# Fitting a nanobody to ribosomal protein uL29

The target is uL29, a protein of the large ribosomal subunit, here from Myxococcota. The site is a mostly helical surface that mixes charged and hydrophobic side chains.

Target sequence: MKPEDIRGNTVEELAVLEGDLRRRLWKARFDNHTNQLDDTSTIQKLRRDLARVKTILTERRVEAANKE

The binder is a 126-residue nanobody with three binding loops, CDR1 to CDR3, numbered sequentially along the chain.

Starting binder: QVQLQESGGGLVQAGGSLTLSCAVSGLTDSPYAMGWFRQAPGKEREFVAAINLLLDKTYYTDSVKGRFTISRDNAKNTVFLQMNSLKPEDTAVYYCAAATVALFRRVGKAEKYDYWGQGTQVTVSS

Nothing here is measured: every structure and outcome is a computed prediction. Each step swaps binder residues in the incumbent, the best design so far, and is judged against it.

## Step 1

Q: What is the binding consequence of p.Leu103Ala?

A: Predicted binding is essentially unaltered, so the incumbent stays. Leu103 in CDR3 has no steady contact to lose, and alanine only grazes target Met1 and Asp5.

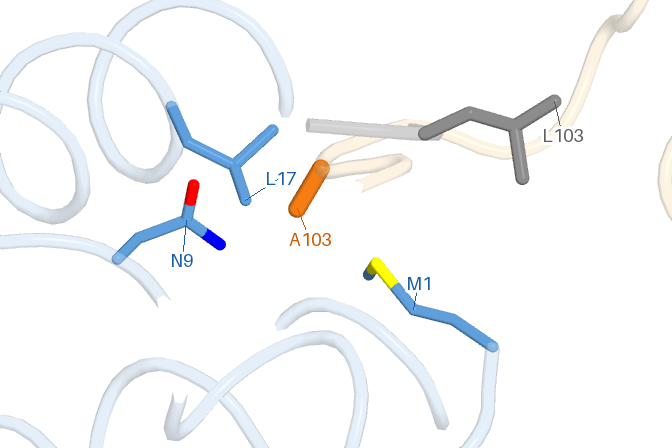
The p.Leu103Ala swap near target Met1, Asn9 and Leu17, with the old binder laid onto the new pose (old side chain gray, new orange, target blue). The close-ups each come from a single predicted structure, whose polar contacts are dashed; the text follows the consensus of the predictions, so the two can differ.

## Step 2

Q: Can p.Met34Val + p.Ala99Gly + p.Lys112Tyr be regarded as beneficial?

A: No, the set is predicted to be inconsequential and is dropped. Binder positions 34 and 99 make no steady contact either way. In CDR3, Lys112 forms a salt bridge with target Asp5 but sits near the like charge of target Lys2. Tyrosine merely brushes Asp5, so losing an attraction and a repulsion may balance out.

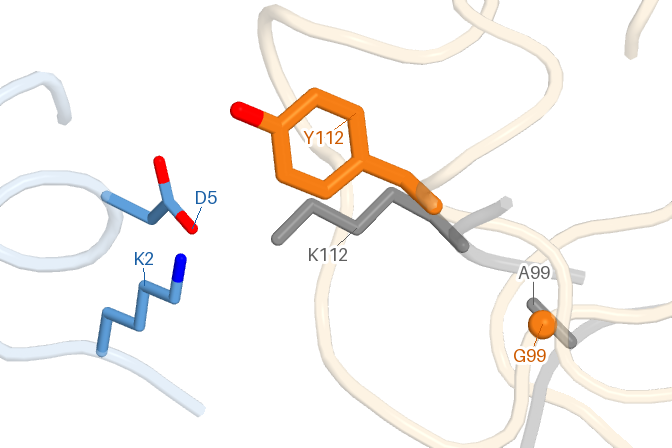
The p.Lys112Tyr and p.Ala99Gly swaps, with target Lys2 and Asp5.

## Step 3

Q: How does p.Tyr32Leu affect the bound state?

A: The modelled complex is destabilised, and the swap is rejected. Tyr32 in CDR1 lies against target Leu17 and Arg24 and hydrogen-bonds to Asp20 and Arg24. Leucine has neither ring nor hydroxyl, which probably explains why the variant cannot be placed reliably.

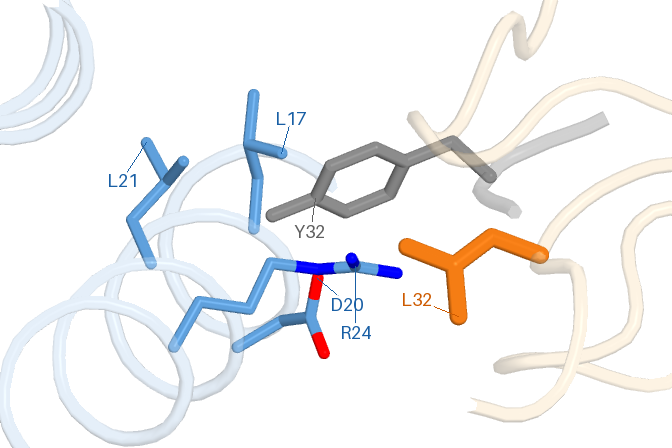
The p.Tyr32Leu swap, with target Leu17, Asp20, Leu21 and Arg24.

## Step 4

Q: What does p.Val101Ala mean for binding?

A: Predicted binding is about the same, and the incumbent stands. In CDR3, valine's faint touch on target Lys45 gives way to alanine resting against target Asp5, with no clear gain.

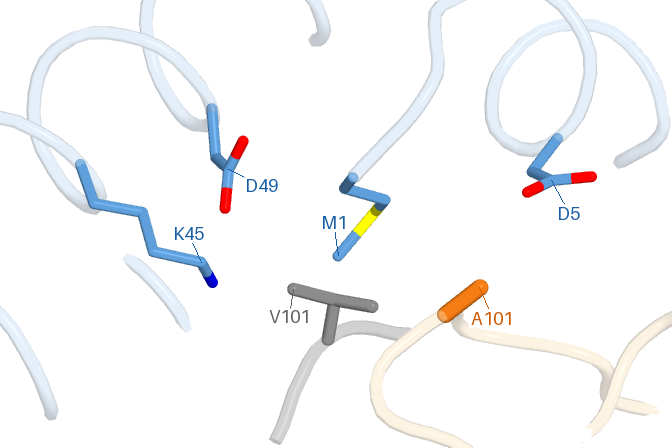
The p.Val101Ala swap, with target Met1, Asp5, Lys45 and Asp49.

## Step 5

Q: Does p.Leu55Lys + p.Phe104Pro + p.Asp114Glu help engage the target?

A: No, it is predicted to be detrimental and is discarded. Leu55 in CDR2 sits against target Glu13 and Val16, while Phe104 in CDR3 covers Asn9, Glu13 and Leu17. Binder Asp114 has no steady partner. No dependable pose emerges, plausibly because two hydrophobic contacts are disrupted at once.

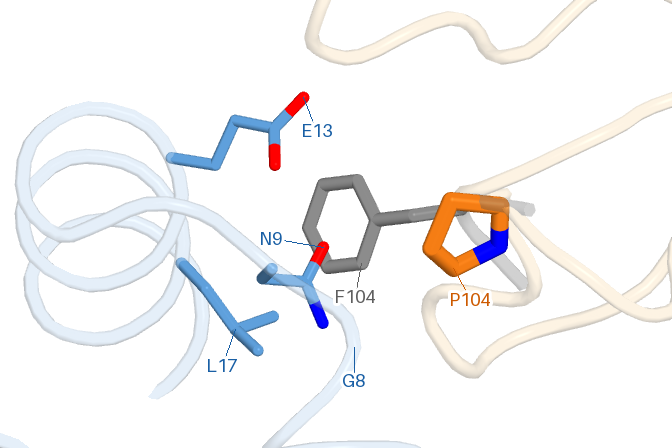
The p.Phe104Pro swap, with target Gly8, Asn9, Glu13 and Leu17.

## Step 6

Q: What is the impact of p.Asp29Gln + p.Thr100Trp on the bound state?

A: Its computed stability hardly moves, so neither swap is kept. Asp29 in CDR1 forms a salt bridge with target Arg24; glutamine hydrogen-bonds there instead and reaches Thr42 and Leu46. Binder position 100 trades a marginal contact with target Lys45 for one with Met1. Binder Val101 gains target Asp5, while Phe104 loses target Leu17. The salt bridge appears replaceable.

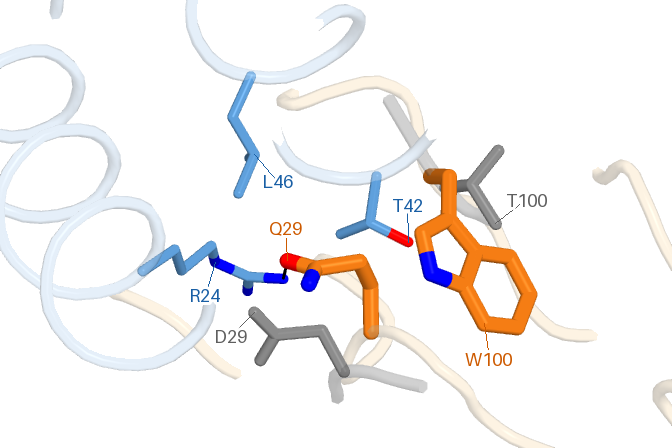
The p.Asp29Gln and p.Thr100Trp swaps, with target Arg24, Thr42 and Leu46, the old binder laid onto the new pose.

## Step 7

Q: What is the binding consequence of p.Thr28Ile + p.Pro31Val + p.Ala102Ile?

A: Predicted binding is reduced, and the incumbent stays. In CDR1, Thr28 has no steady contact and Pro31 only skims target Arg24. Ala102 in CDR3 nestles against target Met1 and Leu17. The variant's pose is uncertain; isoleucine may crowd position 102, or losing proline may loosen CDR1.

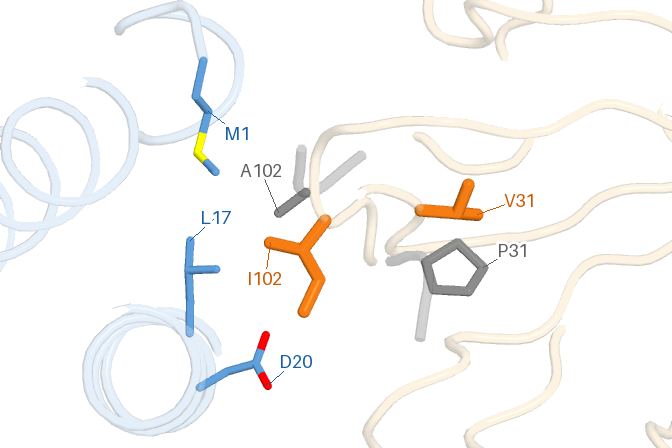
The p.Ala102Ile and p.Pro31Val swaps, with target Met1, Leu17 and Asp20.

## Step 8

Q: Can p.Asp29Gln + p.Tyr32Gln + p.Leu55Tyr be regarded as beneficial?

A: No, it is expected to weaken binding and is dropped. It alters the binder residues holding target Arg24, Asp20 and Leu17, along with the leucine on Glu13 and Val16, and no convincing pose results. Gln29 is tolerated in step 6, so suspicion falls on the other two swaps, especially the loss of Tyr32.

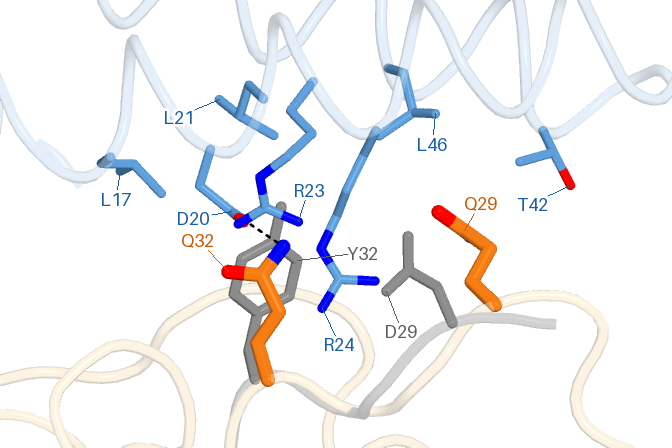
The p.Tyr32Gln and p.Asp29Gln swaps, with target residues including Leu17, Asp20 and Arg24.

## Step 9

Q: How does p.Asp29Asn + p.Pro31Asp + p.Lys57Arg affect the bound state?

A: It is destabilised in the prediction, and the set is rejected. Binder Asp29 gives up the charge that pairs with target Arg24. Pro31 and CDR2's Lys57 only graze target Arg24 and Glu13, respectively. Without a trustworthy new pose, the contacts cannot identify the cause.

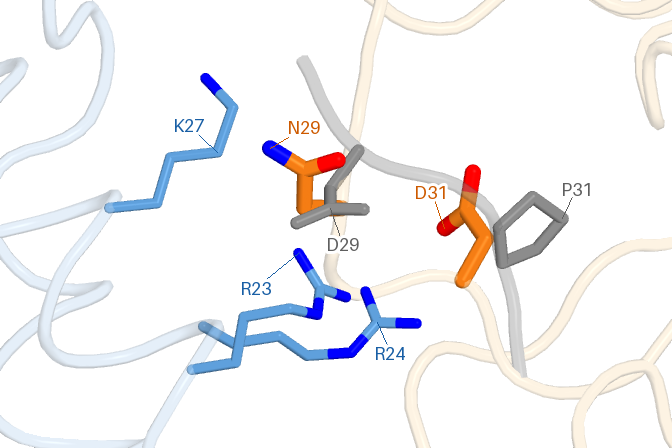
The p.Asp29Asn and p.Pro31Asp swaps, with target Arg23, Arg24 and Lys27, the variant laid onto the earlier design's pose.

## Step 10

Q: What does p.Asp29Thr + p.Leu55Lys + p.Arg106Met mean for binding?

A: Predicted binding falls, so the incumbent remains. The swaps remove two salt bridges, binder Asp29 to target Arg24 and CDR3's Arg106 to target Asp5, and put a charge where Leu55 meets target Val16. The variant finds no reliable placement, and any of these could contribute.

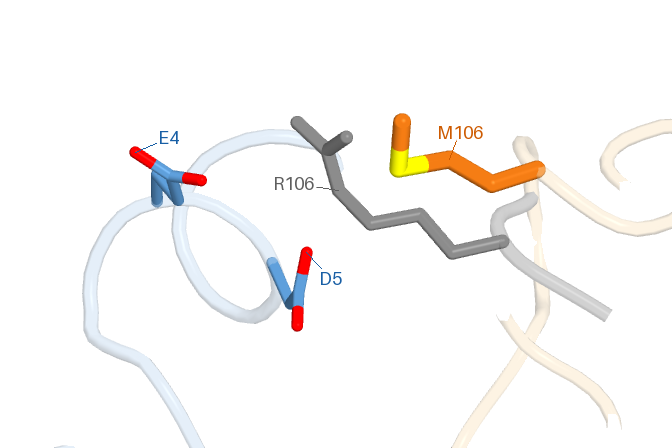
The p.Arg106Met swap, with target Glu4 and Asp5.

## Step 11

Q: Does p.Asp29Tyr + p.Arg105Ser help engage the target?

A: No, the predicted effect is negligible, and the pair is left behind. Tyr29 spreads over target Arg24, Lys27 and Thr42 and hydrogen-bonds to the Ala28 backbone. In CDR3, Ser105 loses arginine's packing and hydrogen bond with target Gly8, while Arg106 trades its Asp5 salt bridge for a hydrogen bond to target Asn9. Gains and losses may cancel.

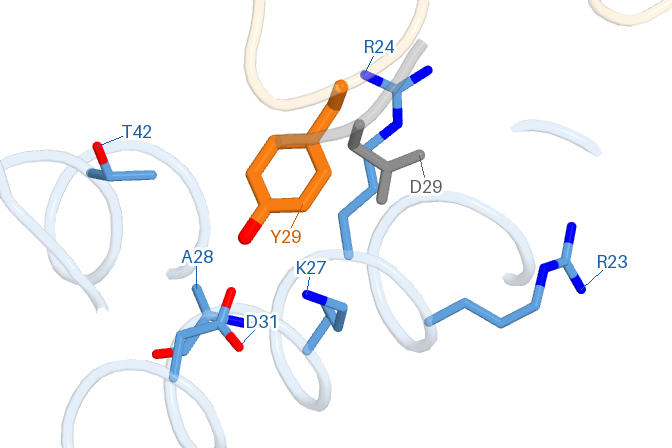
The p.Asp29Tyr swap, with target residues including Arg24, Lys27, Ala28 and Thr42.

## Step 12

Q: What is the impact of p.Asp29Phe + p.Leu103Ala + p.Phe104Trp on the bound state?

A: The modelled complex is greatly stabilised, and this becomes the incumbent. Phe29 replaces the salt bridge with packing against target Arg24, Lys27 and Leu46; the long hydrocarbon stems of arginine and lysine can support a ring. Trp104 still covers target Asn9, Glu13 and Leu17, and both it and binder Ala102 gain backbone hydrogen bonds to Asn9. Ala103 now rests on target Asp5.

Since Ala103 alone changes little in step 1, the aromatic swaps are likely contributors, though neither is isolated.

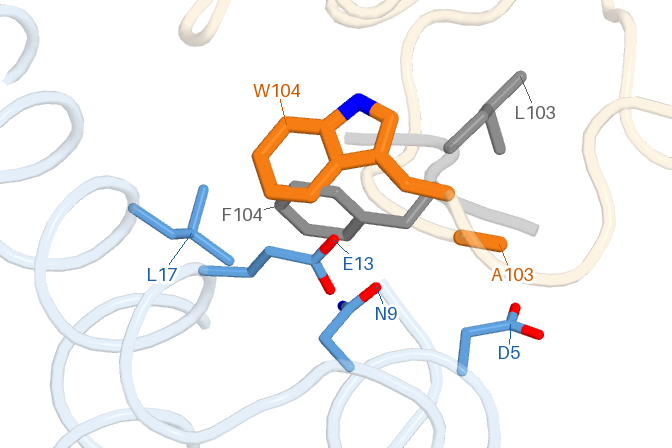
The p.Phe104Trp and p.Leu103Ala swaps, with target Asp5, Asn9, Glu13 and Leu17.

## Step 13

Q: What is the binding consequence of p.Val101Ala + p.Arg106Asn?

A: Predicted binding is enhanced, and both swaps carry forward. Binder Val101 by now leans on target Met1; alanine only brushes Met1 and Asp5, while binder Tyr32 picks up Met1. Neither residue at binder position 106 holds a steady contact. These small shifts do not clearly explain the gain.

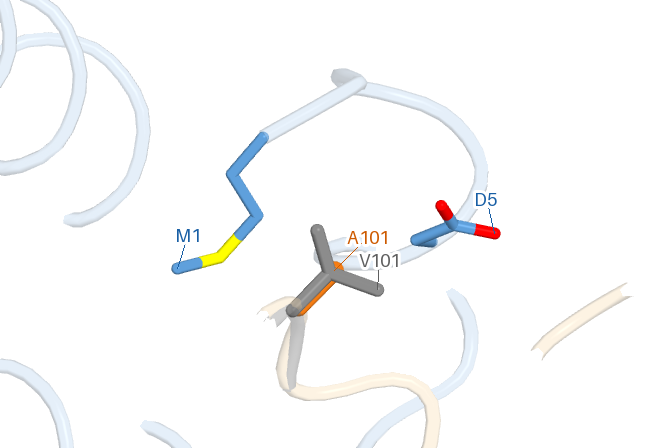
The p.Val101Ala swap, with target Met1 and Asp5.

## Step 14

Q: Can p.Phe29Trp + p.Tyr32Ile + p.Trp104Asn be regarded as beneficial?

A: No, it is predicted to be severely detrimental and is discarded. The ring on target Arg24, Lys27 and Leu46 grows, while both rings on target Leu17 vanish, along with tyrosine's hydrogen bonds. With so much changed, the lack of a credible pose cannot be pinned on one swap.

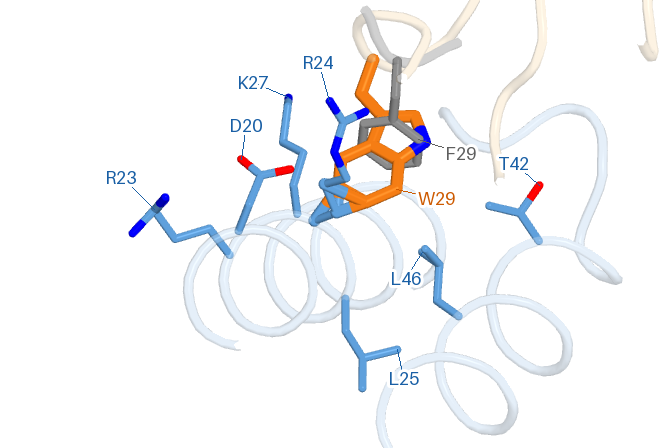
The p.Phe29Trp swap, with target residues including Arg24, Lys27 and Leu46.

## Step 15

Q: How does p.Tyr32Phe affect the bound state?

A: The modelled complex is strongly destabilised, so tyrosine stays. Phenylalanine still meets target Leu17 and Arg24, and touches Leu21 in place of Met1, but the hydrogen bonds to Asp20 and Arg24 disappear. Binder Trp104 also trades its backbone hydrogen bond to target Asn9 for simple packing. Only a hydroxyl is removed, which suggests that it anchors the interface.

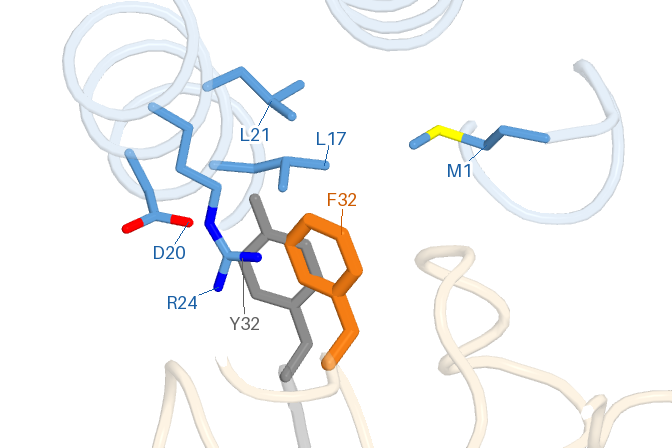
The p.Tyr32Phe swap, with target Met1, Leu17, Asp20, Leu21 and Arg24.

## Step 16

Q: What does p.Val107Ile mean for binding?

A: Predicted binding improves, giving a new incumbent. Neither side chain at this CDR3 position steadily touches the target. Binder Trp104 adds packing on target Asn9, while Tyr32 lets go of target Met1. The effect may be indirect, perhaps through loop shape.

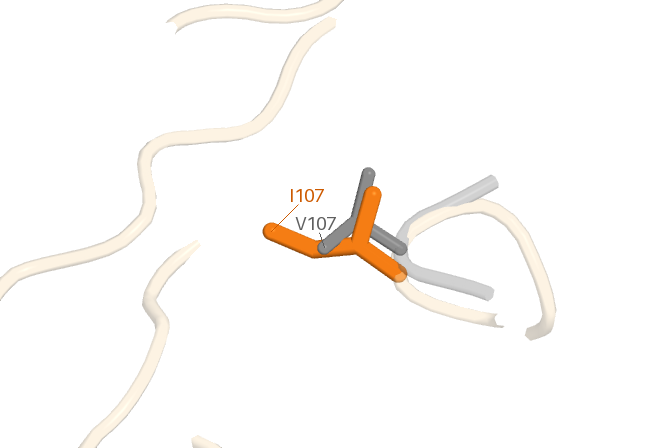
The p.Val107Ile swap, with no target residue close enough to draw.

## Step 17

Q: Does p.Phe29Met + p.Ser30Ala + p.Asn52Glu help engage the target?

A: No, predicted binding drops sharply, and the incumbent holds. The ring on target Arg24, Lys27 and Leu46 is lost, and CDR2's Asn52 becomes an acid near target Glu13, inviting repulsion. Binder Ser30 bonds to target Arg24 through backbone, which alanine could in principle preserve. No firm pose is available to separate these effects.

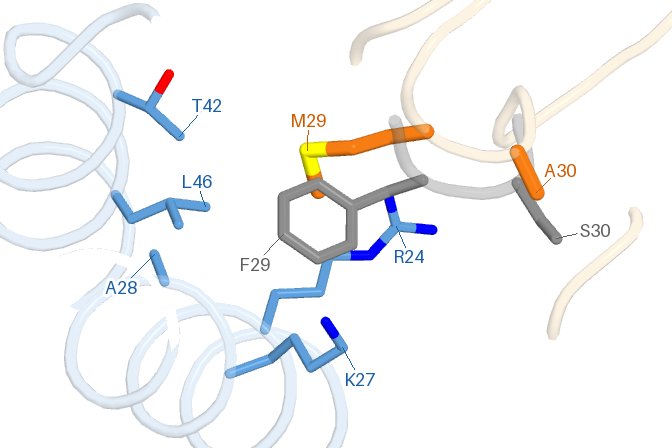
The p.Phe29Met and p.Ser30Ala swaps, with target Arg24, Lys27, Ala28, Thr42 and Leu46.

## Step 18

Q: What is the impact of p.Phe29Leu + p.Trp104Phe on the bound state?

A: It is predicted to be less stable, and the pair is rejected. Leu29 reaches target Thr42 and Leu46 but abandons Arg24 and Lys27. Binder Phe104 keeps target Glu13 and Asn9, backbone hydrogen bond included, but loses Leu17. Both smaller side chains cover less of the site, a plausible reason for the decline.

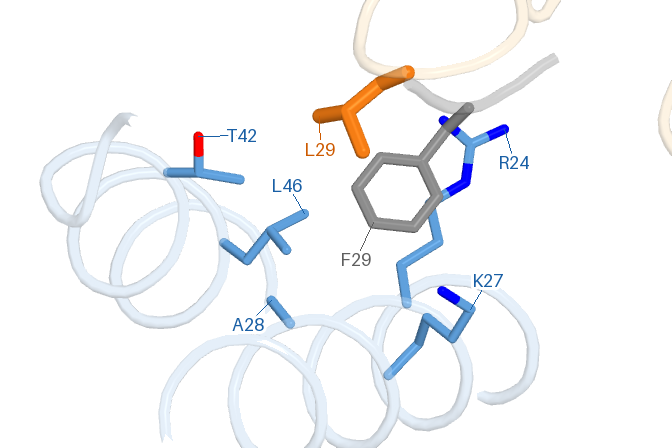
The p.Phe29Leu swap, with target Arg24, Lys27, Ala28, Thr42 and Leu46.

## What the target wants

The best design comes from step 16 and carries p.Asp29Phe + p.Val101Ala + p.Leu103Ala + p.Phe104Trp + p.Arg106Asn + p.Val107Ile. It is predicted to bind far better than the start, with a confidently modelled interface.

Final binder: QVQLQESGGGLVQAGGSLTLSCAVSGLTFSPYAMGWFRQAPGKEREFVAAINLLLDKTYYTDSVKGRFTISRDNAKNTVFLQMNSLKPEDTAVYYCAAATAAAWRNIGKAEKYDYWGQGTQVTVSS

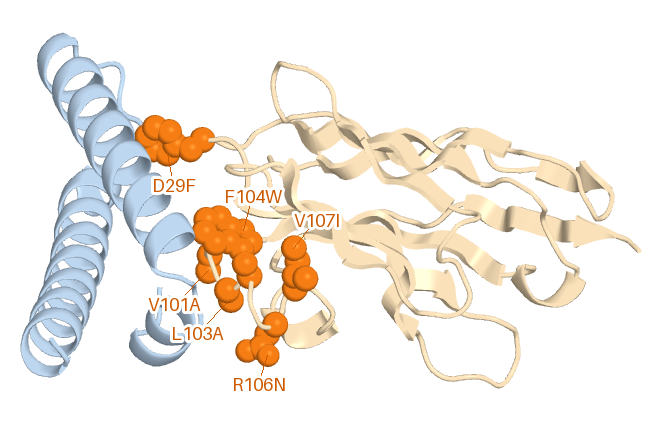
The final complex, target pale blue and binder pale orange, with side chains that differ from the start as orange spheres.

The predictions favor three aromatic residues on the binder. Tyr32 has the clearest support, with its ring on target Leu17 and its hydroxyl available to Asp20 and Arg24. Phe29 spans target Arg24, Lys27 and Leu46, and Trp104 covers Asn9, Glu13 and Leu17, though these two are only tested alongside other swaps.

Around them, binder Leu54 and Leu55 supply hydrophobic packing near target Val16, Ser30 and Ala102 make backbone hydrogen bonds to target Arg24 and Asn9, and small Ala103 fits against target Asp5. The salt bridges of the starting design appear more negotiable.

The predictions argue most firmly against replacing Tyr32, even with phenylalanine. More tentatively, they disfavor shrinking Phe29 and Trp104 together, putting lysine at binder position 55, or bringing an acid close to target Glu13.